Student: The target is a YCII-related domain-containing protein: MKKEQIFMMIFRFTPNFEYQPTAEEQAQMHQEWGGFIGNLALKEKLVNTYQLGFEGKQIATNLSTSDGITISNNQTIGGTMVVTSNSIEEAVEMAKDCPILKMGGTVEVRSIIPMEN

The starting design is a 72-residue minibinder: SKLKELVLKVIAIFQDVAAKGELHRLRSKVNEVIAAGNYSDSDIRYAKRVVKALLAFAKMFGGDDDDDDDDQ

Here is the predicted structure of the unmutated complex.
Amino acid sequence: MKKEQIFMMIFRFTPNFEYQPTAEEQAQMHQEWGGFIGNLALKEKLVNTYQLGFEGKQIATNLSTSDGITISNNQTIGGTMVVTSNSIEEAVEMAKDCPILKMGGTVEVRSIIPMEN
Amino acid sequence: SKLKELVLKVIAIFQDVAAKGELHRLRSKVNEVIAAGNYSDSDIRYAKRVVKALLAFAKMFGGDDDDDDDDQ
Repeated sequence: MKKEQIFMMIFRFTPNFEYQPTAEEQAQMHQEWGGFIGNLALKEKLVNTYQLGFEGKQIATNLSTSDGITISNNQTIGGTMVVTSNSIEEAVEMAKDCPILKMGGTVEVRSIIPMEN
Repeated sequence: SKLKELVLKVIAIFQDVAAKGELHRLRSKVNEVIAAGNYSDSDIRYAKRVVKALLAFAKMFGGDDDDDDDDQ
């Protein structure tokens, strides 16, 4: 009996707010991401996605707030994708197809503990 | 299966509108396919998740002029 689990892929990248892709670069990015998403969808592995914007605030322990998003090791979270998979090893192999890796980004794969509501 | 048929159509529409710089038309074109077919509510919900995913990640890398994605 196969047991399907859920995993979150966390996509991090180096933000470059002045980057202006050419029309061809943009089309290639769309095609590669379309292929990645499409393959997962055809296998019925896709559960949910979220894109994060660049507007953000941080709240410190002393309750002060500051503008901006957290950048760590020159990367920030750009979005998440939740998939089903039989194991974390399989989820990692699926994540290796993500185009963000060719662009210097990273993918963190974490198991999700189901909430019983 | 009907779900795979719908997903394949969504992917094909995405690639067509992306190549033309018309990503803003993706939702309406997918809705036309859904209206013309006999898909279950669960298949439609899944296809809309695929549409959301395609649009969300199109913006991550600096494409502003072809995106009307509304994250809810």

How does it sit?

Tutor: Structures and outcomes alike come from a computer model of the interface, not from measurement. Binder helix 1 lies along a target helix, from H30 to L42, and helix 2 touches target H30. Helix 3 sets F57, M60 and F61 around target W33, while its Y46, R49 and K52 hydrogen-bond to the target's backbone. This design is the current lead.

Student: Binder A53 rests against target I37 and T49. Is binding diminished in the A53Q mutant?

Tutor: Yes, it is predicted to be diminished. Glutamine touches target L46 and T49 but leaves I37, and binder Y46 loses a hydrogen bond. The longer side chain probably crowds a close fit.

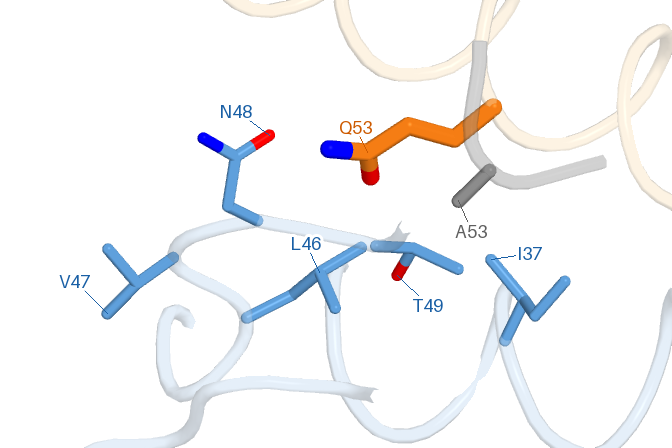
A53Q, with the old side chain gray, the new one orange, and target residues including I37, L46 and T49 blue. The close-ups each come from a single predicted structure, whose polar contacts are dashed; the text goes by what most predictions agree on, which may be fewer bonds.

Student: At that same spot, does A53L make a worse binder than the current lead?

Tutor: Yes, it is expected to bind worse. Leucine also trades target I37 for L46 and loosens binder Y46. Polar and nonpolar replacements both suffer, suggesting that size is the problem. Alanine stays.

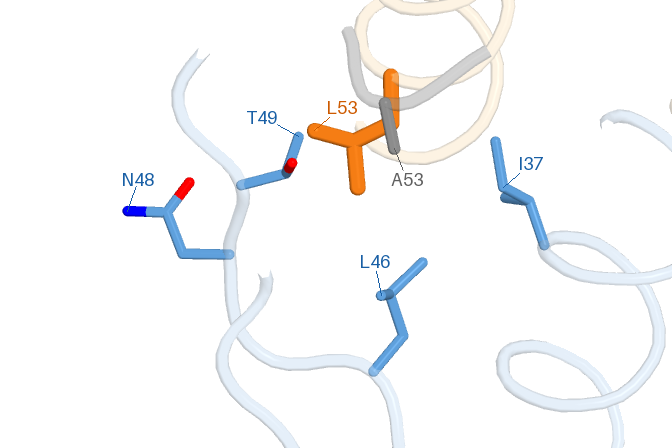
A53L beside target I37, L46 and T49.

Student: Binder D65, in a loop, has no lasting target contact. How does D65T look for binding?

Tutor: Unremarkable, with predicted binding unchanged. Threonine also stays clear of the target and is not adopted.

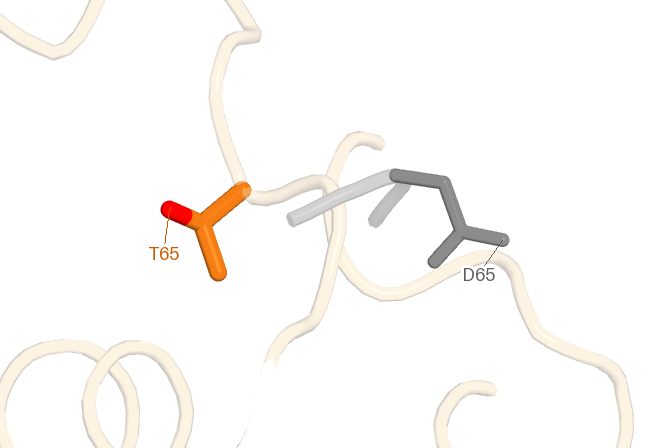
D65T, with the old binder overlaid on the new pose and no target residue near enough to draw.

Student: Binder M60 touches target F13, W33 and G78, while binder D71 has no regular partner. Can you tell me whether M60V/D71L damages the interface?

Tutor: No, binding likely holds in the model. Valine meets target Q51 instead, leucine remains free, and the backbone of binder G62 bonds to target Q26. These gains may offset the lost packing. The current lead stands.

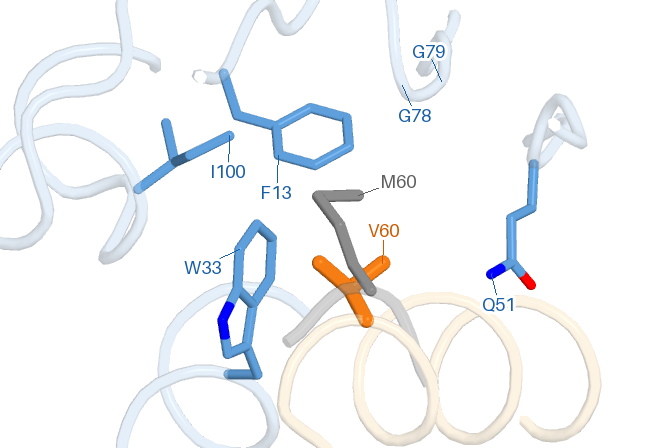
M60V near target F13, W33, Q51 and G78.

Student: Binder R27 is off the interface, and binder K52 bonds to the backbone of target T49. Is binding diminished in R27E/K52R?

Tutor: No, it is predicted to be undiminished. Neither new residue holds onto the target, so the lysine's bond seems dispensable. Neither is kept.

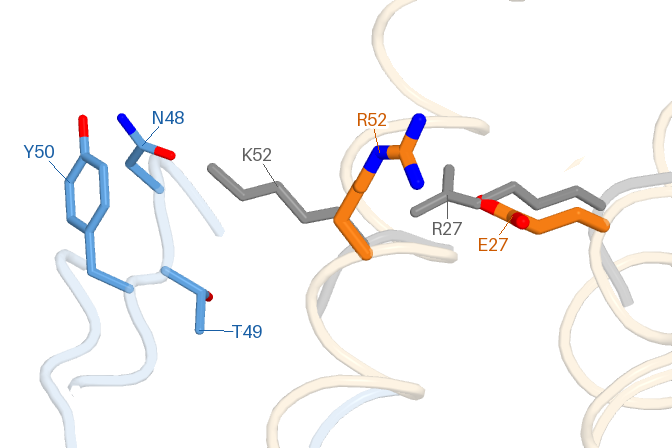
R27E/K52R with target N48, T49 and Y50.

Student: Binder D66 is another loop residue without a target partner. Is the design worse after D66Y?

Tutor: No, modelled binding is about the same. The ring finds nothing to settle against, and the current lead remains.

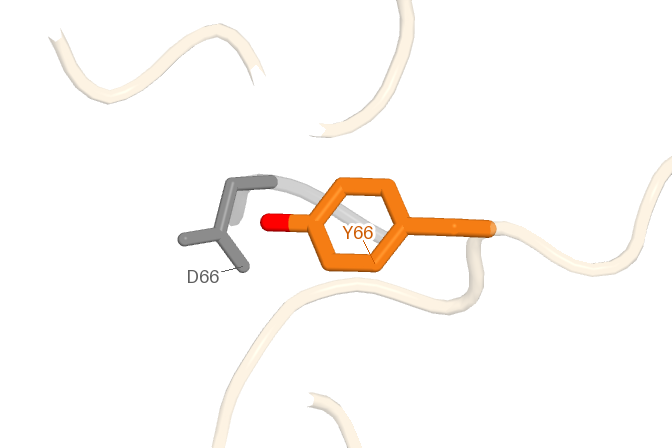
D66Y, with the old binder overlaid on the new pose and no target residue within drawing range.

Student: Binder F61 nestles against target W33, I100 and M103. How does F61K look?

Tutor: Computed binding is essentially unchanged. Lysine reaches target F13 and F17 instead, and the backbone of binder A58 bonds to target H30. Lysine's hydrocarbon stem may recover some packing against those rings. Phenylalanine stays.

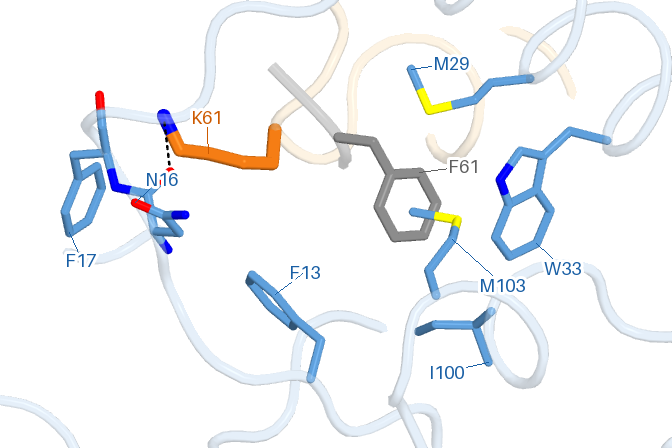
F61K among target F13, F17, W33, I100 and M103.

Student: Binder V7 touches target A41 and L42, and binder M60 still meets target F13, W33 and G78. Would V7I/M60L damage the interface?

Tutor: No, it is predicted to benefit binding, and it becomes the current lead. Isoleucine keeps valine's partners, while leucine retains only target F13. The backbones of binder A53 and L54 now hydrogen-bond to target W33. The helices may seat better, but neither replacement can be credited alone.

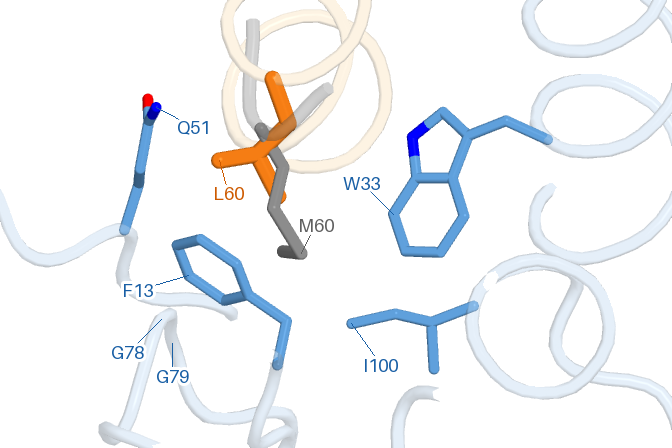
M60L near target F13, W33 and G78.

Student: Binder I7 now lies against target A41 and L42, and binder Q15 grazes target Q31. Is binding diminished in I7T/Q15F?

Tutor: No, it is expected to be undiminished. Threonine keeps both partners, and phenylalanine covers target Q31 and G34, though the two backbone bonds to target W33 disappear. Gains and losses may cancel, and the pair is not kept.

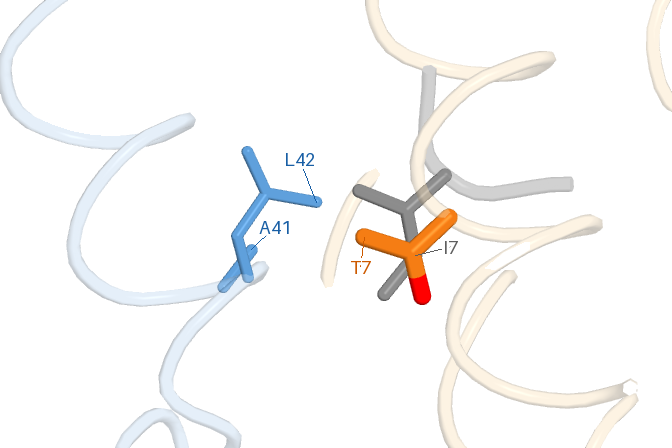
I7T beside target A41 and L42.

Student: Binder L54 touches target I37 and bonds through its backbone to target W33. Is L54I a worse binder than the current lead?

Tutor: Yes, it binds worse in the prediction. Isoleucine touches target G34 and I37, but both backbone bonds to target W33 go. Branching next to the backbone probably fits poorly where the helices run so close. Leucine stays.

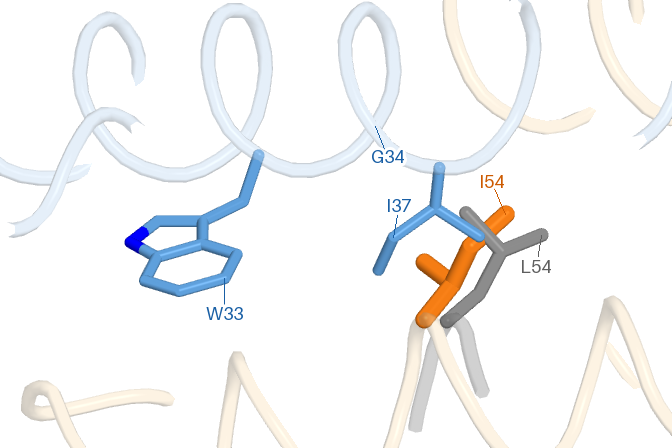
L54I beside target W33, G34 and I37.

Student: Binder L8 leans on target L42, and binder L55 brushes target Q51. How does L8V/L55Q look?

Tutor: Poor; predicted binding deteriorates, so the pair is dropped. Valine hardly reaches target L42, glutamine has no lasting contact, and the backbone bonds to target W33 are lost. Reduced hydrophobic packing is a plausible cause, though either replacement could be responsible.

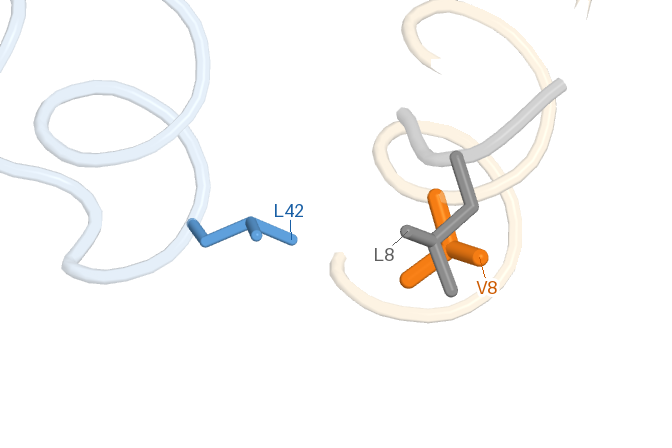
L8V beside target L42.

Student: In the current lead, binder I11 touches only target G38. Could you tell me whether I11L damages the interface?

Tutor: No, the model suggests it benefits binding, and this mutant becomes the current lead. Leucine reaches both G38 and L42 on the target. Glycine leaves a hollow on a helix surface, and leucine, branching farther out, probably spans it better.

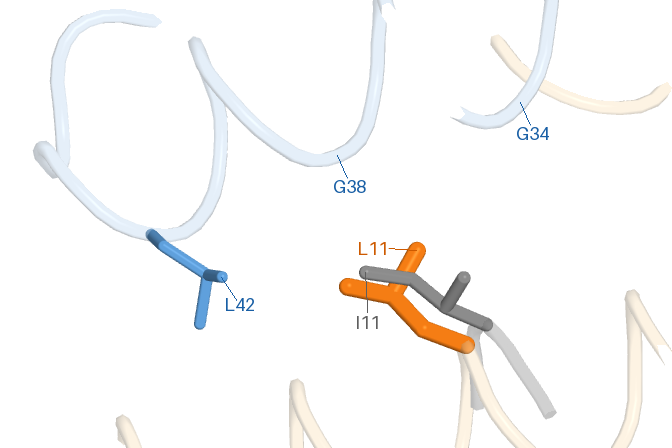
I11L beside target G34, G38 and L42.

Student: Binder G62, in the loop after helix 3, has no stable target contact. Is binding diminished in G62L?

Tutor: Yes, predicted binding is diminished. Leucine reaches target Y19 and P21, but binder A53 loses its bond to target W33. Glycine's flexibility may help the helix end comfortably, so added contact need not pay. Glycine stays.

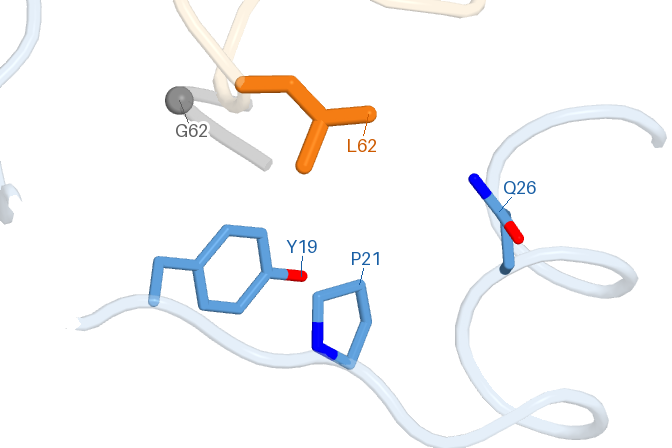
G62L near target Y19, P21 and Q26.

Student: Binder Q15 has no firm partner in the current lead. Is the design worse after Q15Y?

Tutor: No, it is computed to bind about the same. Tyrosine lies on target Q31 and G34 and bonds to the backbone of target G35. Meanwhile binder L11 loses target L42, perhaps cancelling the gain. Glutamine stays.

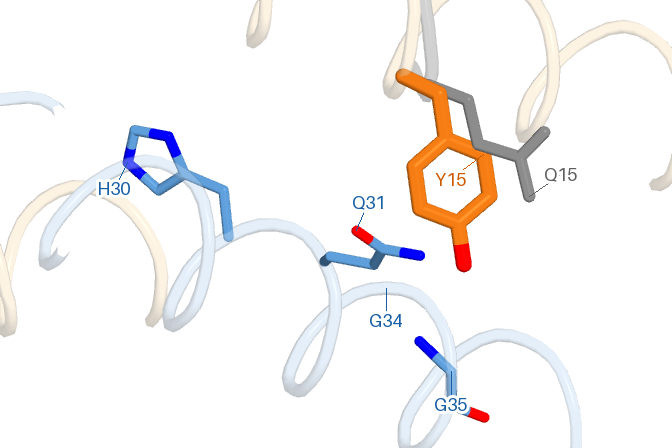
Q15Y beside target Q31, G34 and G35.

Student: Binder L3 touches target E44, and binder L54 touches target I37. How does L3R/L54F look?

Tutor: Very poor; predicted binding deteriorates sharply, and the pair is rejected. Arginine forms a salt bridge with target E44, and phenylalanine meets target G34 and I37. However, binder L11 loses target L42, and binder Y46 loses target E44 and K45. The bulky ring may wedge the helices apart, although its effect cannot be separated from the arginine's.

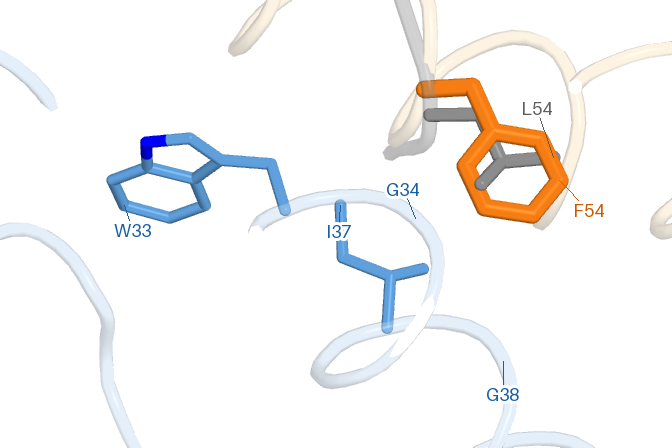
L54F beside target W33, G34, I37 and G38.

Student: Binder L23, in helix 2, rests on target H30. Would L23I damage the interface?

Tutor: No, modelled binding likely holds. Isoleucine keeps that contact, probably serving as well, though binder Y46 loses its bond to target K45. The current lead is unchanged.

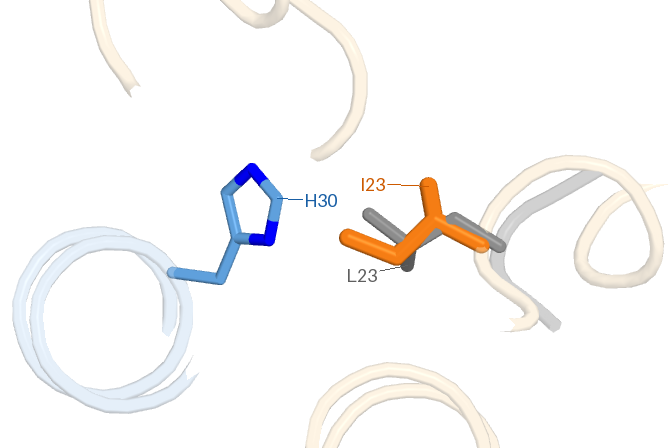
L23I beside target H30.

Student: Which design is best overall?

Tutor: V7I/I11L/M60L, which is predicted to bind far better than the start, with a confidently modelled interface. Its sequence is: SKLKELILKVLAIFQDVAAKGELHRLRSKVNEVIAAGNYSDSDIRYAKRVVKALLAFAKLFGGDDDDDDDDQ

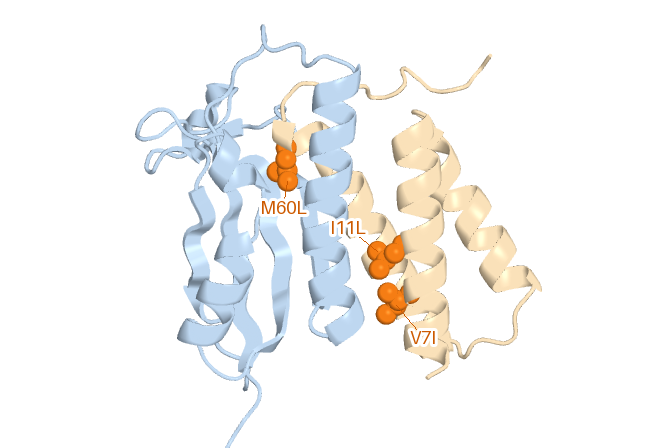
The final complex, with the target pale blue, the binder pale orange, and the side chains changed by V7I/I11L/M60L as orange spheres.

Student: So what does this target want from a binder?

Tutor: The predictions favor well-fitted nonpolar side chains along the target helix. Binder I7, L8 and L11 gather around target L42, with the clearest evidence for leucine at 11, and binder F14 and L23 cover target H30. Binder L60 is supported only together with I7.

On binder helix 3, they favor a small alanine at 53 and leucine at 54 against target I37. Binder F57 meets target W33, and binder Y46 and R49 hydrogen-bond to the target's backbone. Binder positions 52, 60 and 61 appear more tolerant.

They disfavor bulk at binder 53, isoleucine at 54, leucine at 62, and the pairs L8V/L55Q and L3R/L54F. The replacements tried in the acidic tail bring no predicted gain, and new contacts at the edges seem to offer little when the central fit is disturbed.